The starting design is a nanobody modelled against a Nudix hydrolase domain-containing protein, which it touches with all three CDRs and part of its framework.

Target sequence: MPGRLPDRPGLIGQHGRVPPRLSSGVLLYRRAPELQVLLGHMGGPFWARKDEHAWSIPKGEHTADEDAETAARREFAEETGSPAPADLLPLGVVKGSKTLTVFAAEGDLDADAVLSNTFSLEWPPRSGRVQEFPEIDRAAWLDLDTARTKLVKGQLAFLDRLVDAVGG

Starting nanobody: QVQLVQSGGGLVQAGGSLRLSCAASVRLDYIPIMGWYRQAPGKQRELVADIYSDGDTYYADSGKGRFTISRDNAKNTVYLQMNRLKPEDTAVYYCHAPDYEDRGEIAWGQGTQVTVSS

The predicted pose of the binder on its target:
């Protein structure tokens, strides 16, 4: 598959006209009986040794041409192997190095059966060996207190917004 | 993409200290992890230390207890303080910042020679 970047002749390298980096994801939650969320531990060698603040809402990049809800569903399916539930509740946006849009969804899945898509990275460095790593190398249902310790800090606001939207 | 500019290094006697610096072209809080690798002649490039944006650190055994990685967000700079240097620490030191969002790429600094004489 060609890894073609969006190419806008005359815009590359001018006045910061590169499209903003957008990402969208689904925060799956359930009650069993307390509120729990599904998070995935980020894959690859830079995250392999870290547990605290190394877990993420399943998410992925998309262009401005793709609707955020559509992208969130696609990325959830790619990173978990399961479709997102039909009804999504917007939790809004957090801005950082990218703009991240998250939707909440009530549902269930077997976290131990999550099967993520992969990315390629030359590893070890300067080895000439290109290896594939899962985007999410493991998943878990976490209560909110545990989720706050594991979730990357830039996404913590979505836990508060989930509670506001669906109750604790 | 992230650009990394290194400074520091040089020749030092065994037992001495050096501090390496790595300035990033973007704010450090946008970079989830930064760190240092080193490469001695005839050897593979090996991890020395990493620092995550939340402040967690990791040290390879070769420098544990002697090396300290730190960050200064106001200066967009990560430091490697190297104490009690040994001749086997002689290498070119490279800072790095992986671009997780542009997968398959790691930004590297230009390299800084550290030479420890016995």
């Amino acid at each position: 598959m060609p890894g073609r970047l969006p190419d806008r002749p005359g815009l590359i390298g001018q006045h910061g006209r590169v499209p903003p980096r957008l990402s969208s994801g689904v925060l799956l939650y359930r009650r069993a009986p307390e509120l729990q969320v599904l998070l995935g531990h980020m894959g690859g060698p830079f995250w392999a040794r870290k547990d605290e603040h190394a877990w993420s809402i399943p998410k992925g990049e998309h262009t401005a041409d793709e609707d955020a809800e559509t992208a969130a569903r696609r990325e959830f399916a790619e990173e978990t192997g399961s479709p997102a539930p039909a009804d999504l509740l917007p939790l809004g946006v957090v801005k950082g190095s990218k703009t991240l849009t998250v939707f909440a969804a009530e549902g269930d899945l077997d976290a131990d059966a999550v099967l993520s898509n992969t990315f390629s990275l030359e590893w070890p460095p300067r080895s000439g060996r290109v290896q594939e790593f899962p985007e999410i190398d493991r998943a878990a249902w976490l209560d909110l207190d545990t989720a706050r310790t594991k979730l990357v800090k830039g996404q913590l606001a979505f836990l508060d917004r989930l509670v506001d939207a669906v109750g604790g | 993409q992230v650009q990394l500019v290194q400074s520091g290094g040089g020749l030092v006697q065994a037992g001495g200290s050096l501090r390496l610096s790595c300035a990033a072209s973007v704010r450090l809080d946008y970079i989830p992890i930064m760190g240092w690798y080193r490469q001695a002649p005839g050897k593979q490039r090996e991890l020395v230390a990493d620092i995550y944006s939340d402040g967690d650190t990791y040290y390879a055994d070769s420098g544990k207890g002697r090396f300290t990685i730190s960050r200064d967000n106001a200066k967009n700079t990560v430091y490697l303080q190297m104490n009690r240097l040994k001749p086997e620490d002689t290498a070119v030191y490279y800072c790095h910042a992986p671009d997780y969002e542009d997968r398959g790429e790691i930004a590297w600094g230009q390299g800084t020679q550290v030479t420890v004489s016995s």

Numbering runs sequentially along each chain rather than by an antibody scheme, and residues belong to the binder unless labelled as the target's. Pro32, Ile33, His96, Pro98 and Ile106 gather around target Phe46 and Trp47. In CDR2, Asp50, Asp54 and Asp56 pair with target Arg49 or Lys50, while framework Tyr37 and Trp108 rest on target Pro125. All structures and binding outcomes here are computed, not measured.

## Mutant 1: positions 33 and 52

Change: p.Ile33Trp with p.Tyr52Lys. Predicted effect on the binder's hold: much looser. Trp33 reaches beyond target Phe46 to target Trp47 and Lys50. However, Tyr52 lies against those last two and hydrogen-bonds to the target Phe46 backbone, whereas Lys52 only grazes target Lys50. The pose shifts and Asp54 loses its salt bridge. Lysine plausibly suits this basic patch poorly, though the bulky tryptophan may share the blame.

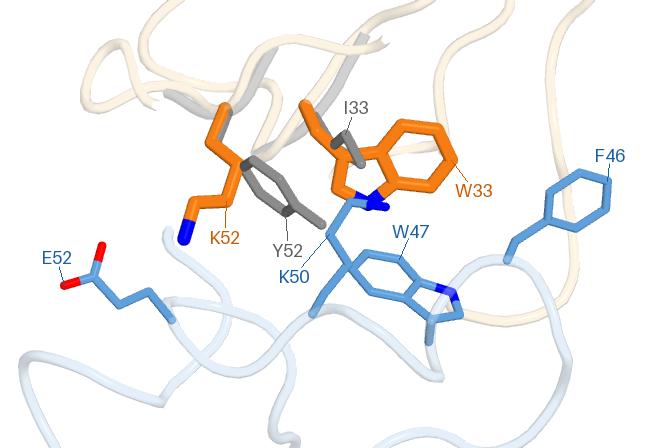
p.Tyr52Lys and p.Ile33Trp near target Phe46, Trp47 and Lys50, with the old binder laid onto the new pose (old side chains gray, new orange, target blue). These views use one predicted model apiece and draw its polar contacts as dashes; a bond that most other predictions lack is treated as absent in the text.

## Mutant 2: positions 52 and 98

Once p.Tyr52Phe and p.Pro98Val are introduced, predicted binding is neither tighter nor weaker. Phe52 gives up the hydrogen bond but keeps a ring against target Trp47 and Lys50, and Val98 takes over proline's contact with target Phe46. In the shifted pose, Asp99 gains a hydrogen bond to target Ser97, perhaps compensating. The starting design remains the running best.

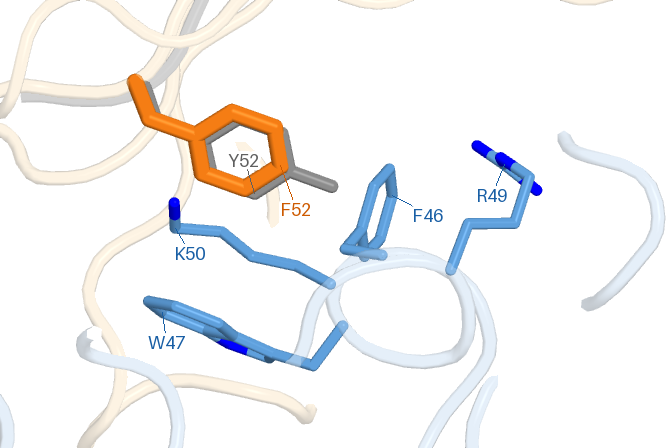
p.Tyr52Phe beside target Phe46, Trp47, Arg49 and Lys50.

## Mutant 3: positions 33, 56 and 103

Together, p.Ile33Arg, p.Asp56Ser and p.Arg103His are predicted to impair binding severely. No reliable pose emerges, so only the old contacts offer clues: Ile33 touches target Phe46, Asp56 pairs with target Lys50, and Arg103 pairs with target Glu135. Putting charge at a hydrophobic contact while removing salt-bridge partners could be costly.

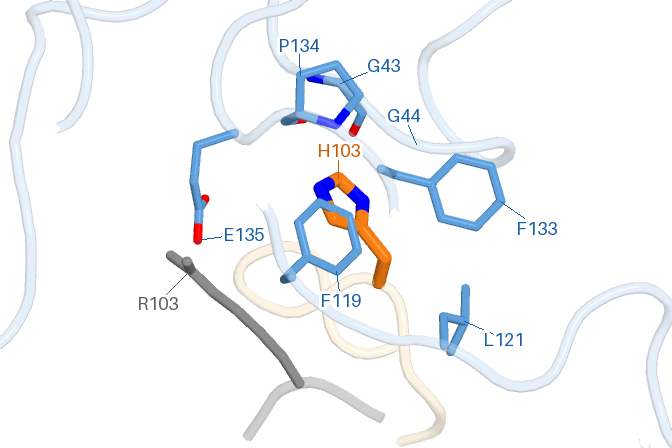
p.Arg103His, laid onto the earlier design's pose, near target Phe119 and Glu135.

## Mutant 4: positions 32 and 106

With p.Pro32Gly and p.Ile106Val, interaction with the target is predicted to be favoured. Both residues actually touch less: Gly32 nearly loses proline's contact with target Trp47, and Val106 keeps target Phe46 but leaves target Leu121. The binder resettles, bringing Tyr100 onto target Met42 and Val152, and Arg103 onto target Met42. Smaller residues may permit a better overall fit. This mutant becomes the running best.

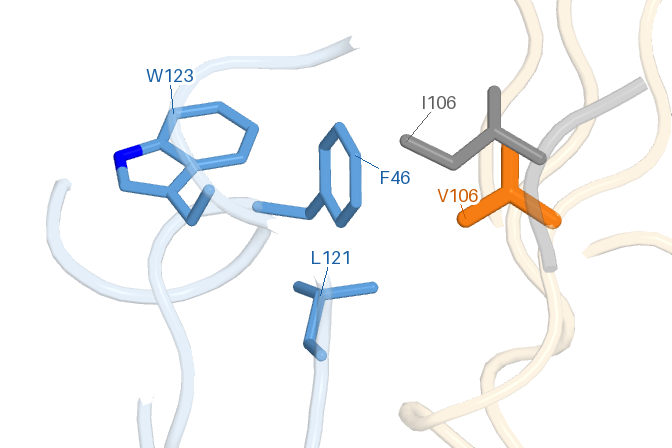
p.Ile106Val with target Phe46, Leu121 and Trp123.

## Mutant 5: positions 52 and 103

For p.Tyr52Phe with p.Arg103Pro, the computed call is worse. Arg103 forms a salt bridge with target Glu135 and hydrogen-bonds to the backbone of target Gly43 and Glu135. Proline can do neither, although it still lies against target Met42 and Phe119. The binder adopts a different pose, with Phe52 on target Arg49 instead of target Trp47 and Lys50. Neither change is kept.

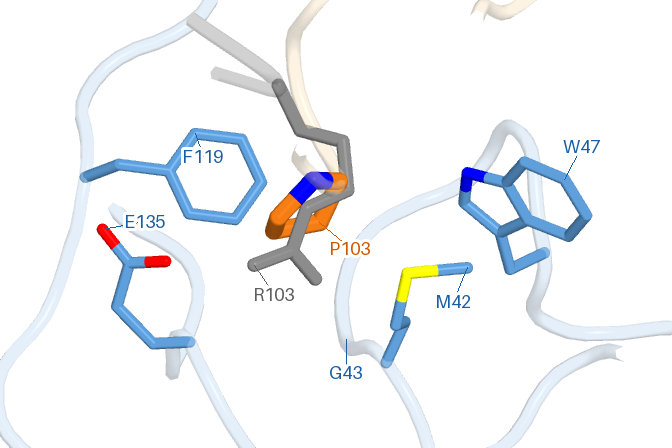
p.Arg103Pro among target Met42, Gly43, Phe119 and Glu135.

## Mutant 6: positions 52 and 101

Change: p.Tyr52Phe with p.Glu101Asp. Predicted effect on the hold: about the same. Phe52 keeps the ring contacts without the hydrogen bond. Asp101 retains the salt bridge to target Lys59, adds one to target Lys98 and hydrogen-bonds to target Ser23, but it also approaches the negative target Glu61. Gains and losses may cancel, and the running best stands.

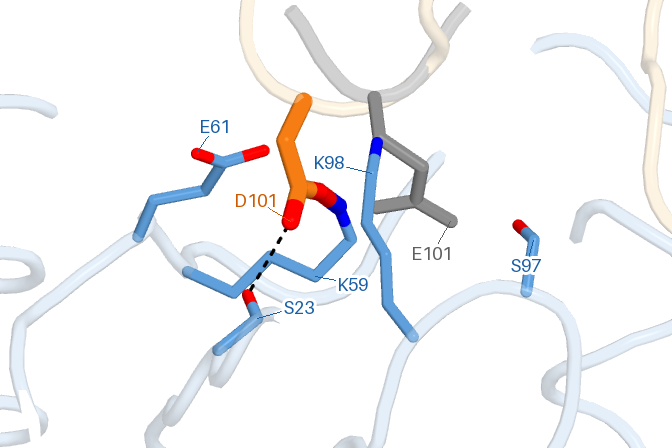
p.Glu101Asp near target Ser23, Lys59, Glu61 and Lys98.

## Mutant 7: positions 102 and 106

The pair p.Asp102Glu and p.Val106Met is expected to impair binding greatly. Beforehand, Asp102 pairs with target Arg21 close to target Glu61, and Val106 touches target Phe46. Both replacements keep the chemistry but add length. Crowding is conceivable, but without a dependable pose the contacts cannot explain the result.

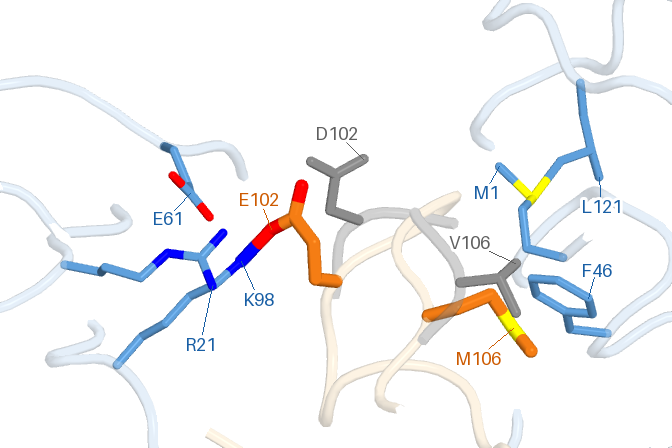
p.Asp102Glu and p.Val106Met with target Arg21, Phe46, Glu61 and Leu121.

## Mutant 8: positions 52, 58 and 98

Under the p.Tyr52Phe, p.Tyr58Asn and p.Pro98Val variant, the modelled interaction is disfavoured. Phe52 and Val98 preserve their predecessors' packing, but Asn58 hardly reaches target Arg49, against which Tyr58 rests. Aromatic rings make good partners for arginine's flat guanidinium group. Since the other two changes are neutral together in mutant 2, Asn58 is the likeliest culprit, though that comparison uses a different background.

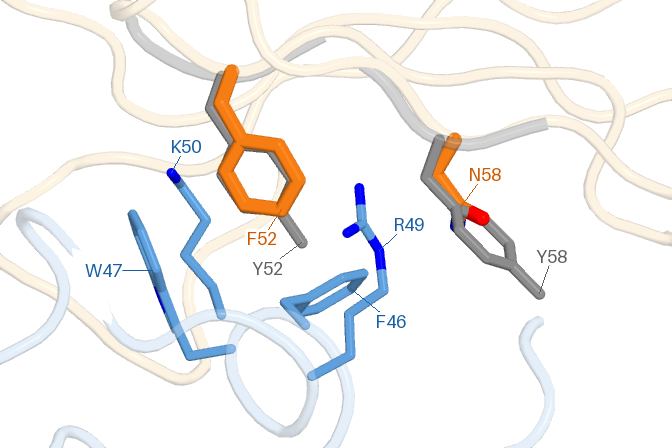
p.Tyr52Phe and p.Tyr58Asn beside target Trp47, Arg49 and Lys50.

## Mutant 9: positions 30, 101 and 103

For p.Tyr30Asp, p.Glu101Asp and p.Arg103Pro, the computed call is far worse. Position 30 leaves target Gly96 and Ser97 for a salt bridge with target Lys153. Asp101 holds target Lys59 through a backbone hydrogen bond rather than a salt bridge, and Pro103 lacks arginine's polar bonds. The pose shifts too, so the new charge pair apparently cannot offset the scattered losses.

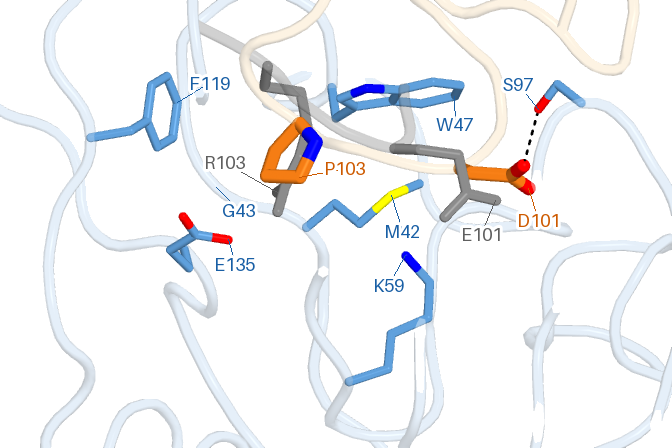
p.Arg103Pro and p.Glu101Asp with target Met42, Lys59, Phe119 and Glu135.

## Mutant 10: positions 53, 98 and 103

Change: p.Ser53Asn, p.Pro98Val and p.Arg103Pro. Predicted effect on the hold: tighter. Position 53 makes no consistent contact before or after, and Val98 stays on target Phe46. Pro103 sheds arginine's polar bonds but keeps target Met42 and Phe119. Elsewhere, Ile33 returns to target Phe46 and Tyr100 hydrogen-bonds to the backbone of target Lys153 and Gly154, while Tyr52 loses its hydrogen bond.

Pro103 also appears in two poorer mutants, so context seems to matter. Removing one proline while adding another may reshape CDR3 usefully, but no single change can take the credit. All three enter the running best.

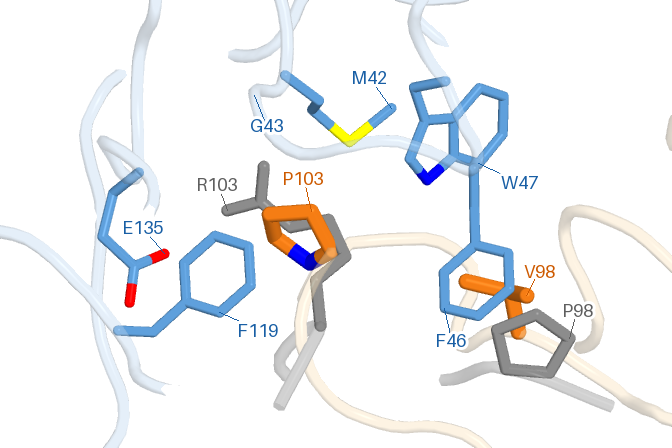
p.Arg103Pro and p.Pro98Val near target Met42, Phe46, Phe119 and Glu135.

## Mutant 11: positions 52, 54 and 100

Once p.Tyr52Glu, p.Asp54Glu and p.Tyr100Phe are introduced, predicted binding becomes much weaker. Glu52 gains a salt bridge to target Lys50, but Asp56 loses its own and Glu54 switches to target Lys153. Phe100 keeps only target Val152, losing the backbone bonds to target Lys153 and Gly154. The missing hydroxyl and the reshuffled charges could both contribute.

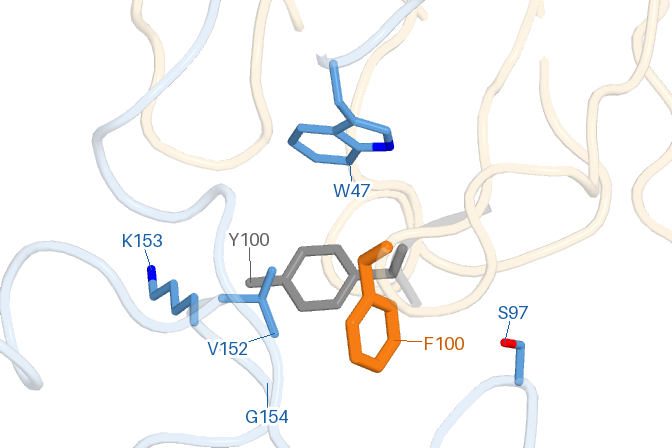
p.Tyr100Phe beside target Val152, Lys153 and Gly154.

## Mutant 12: positions 30, 52 and 98

Combining p.Tyr30Asn, p.Tyr52Gln and p.Val98Trp is predicted to impair binding sharply. Asn30 keeps target Gly96 but loses target Ser97. Gln52 still touches target Lys50 and Trp98 still touches target Phe46, yet Asp54 loses its salt bridge and its contact with target His53. Losing the tyrosine rings while adding central bulk may unsettle CDR2.

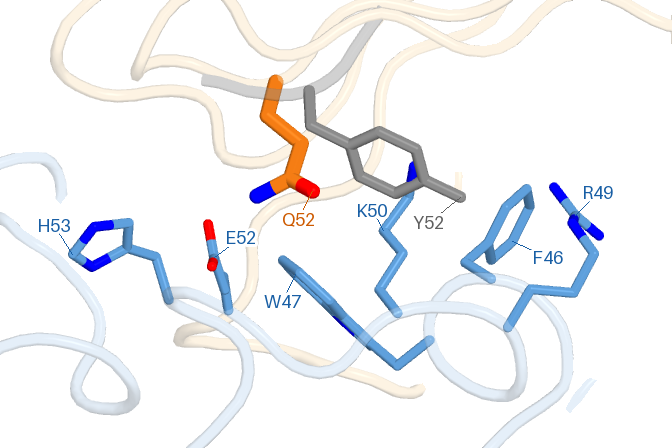
p.Tyr52Gln near target Trp47, Lys50 and His53.

## Mutant 13: positions 32 and 96

With p.Gly32Val and p.His96Tyr, the modelled interaction is strongly disfavoured. Locally little looks amiss: Val32 meets target Trp47 more fully than glycine does, and Tyr96 replaces histidine against target Phe46. Farther away, Tyr37 loses target Trp123 and Arg45 loses target Pro125. The larger residues might disturb the framework's seating, but the contacts hardly explain so large a drop.

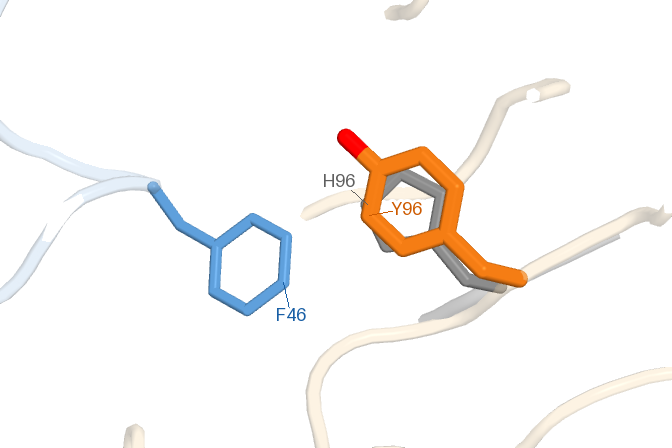
p.His96Tyr beside target Phe46.

## Mutant 14: positions 50 and 54

For p.Asp50Gln with p.Asp54Gln, the computed call is worse. Neutral amides cannot reproduce the salt bridges to target Arg49 and Lys50. Gln50 only brushes the target, while Gln54 stays against target His53 and Lys153. Tyr100 also loses some contacts. The result suggests that this basic patch prefers negative partners.

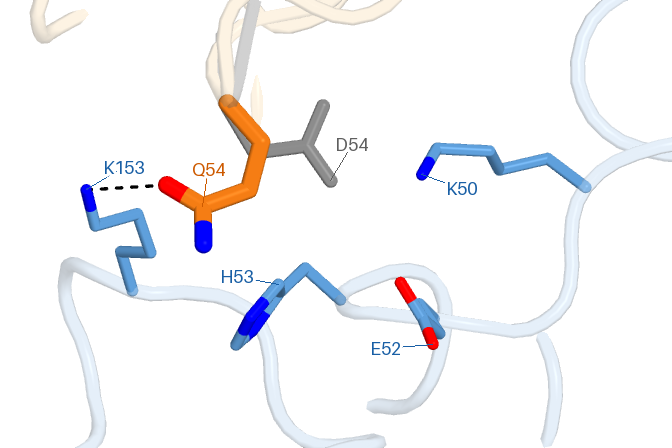
p.Asp54Gln among target Lys50, Glu52, His53 and Lys153.

## Mutant 15: positions 54, 58 and 99

Change: p.Asp54Glu, p.Tyr58Phe and p.Asp99Lys. Predicted effect on the hold: much looser. Glu54 keeps the salt bridge to target Lys50, and Phe58 stays on target Arg49. Position 99, however, trades a hydrogen bond with target Ser97 for a positive charge near target Arg21, and neighbouring Tyr100 and Glu101 lose hydrogen bonds. The charge reversal is the main suspect, though it is not tested alone.

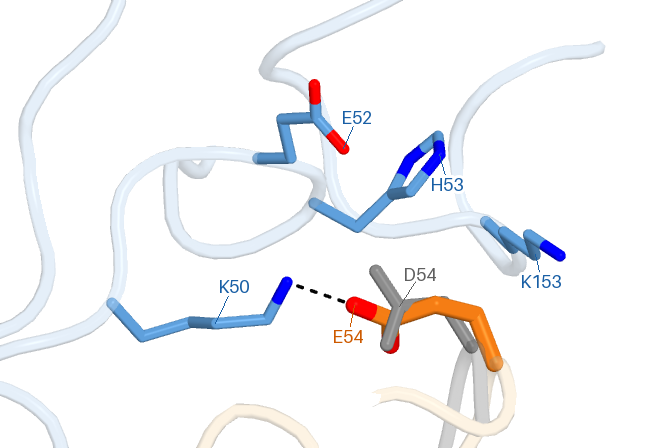
p.Asp54Glu among target Lys50, Glu52, His53 and Lys153.

## The resulting design

The overall best is mutant 10, carrying p.Pro32Gly, p.Ser53Asn, p.Pro98Val, p.Arg103Pro and p.Ile106Val. It is predicted to bind far better than the start, with a confidently modelled interface.

Final sequence: QVQLVQSGGGLVQAGGSLRLSCAASVRLDYIGIMGWYRQAPGKQRELVADIYNDGDTYYADSGKGRFTISRDNAKNTVYLQMNRLKPEDTAVYYCHAVDYEDPGEVAWGQGTQVTVSS

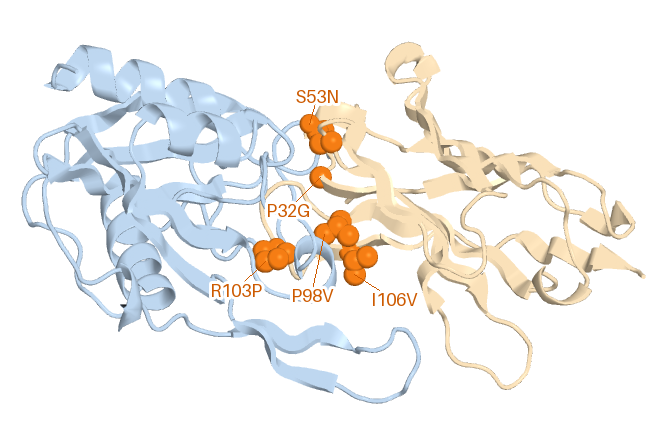
The final complex, with the target pale blue, the binder pale orange and side chains that differ from the start as orange spheres.

Because every mutant combines changes, preferences at single positions are inferences. Around target Phe46 and Trp47, the predictions favour modestly sized side chains (Ile33, His96, Val98 and Val106), with Gly32 leaving room. Target Arg49 and Lys50 are best served by acidic Asp50, Asp54 and Asp56 alongside aromatic rings at 52 and 58. In CDR3, the favoured arrangement has Asp99 bonding to target Ser97, Tyr100 bonding to the backbone of target Lys153 and Gly154, and Pro103 against target Met42 and Phe119, in company with Val98 and Asn53. Tyr30 covers target Gly96 and Ser97, while Tyr37 and Trp108 cover target Pro125.

The predictions argue against much added bulk around target Phe46, positive charge at 33, 52 or 99, neutralising the CDR2 acids, and swapping interface tyrosines for non-aromatic residues.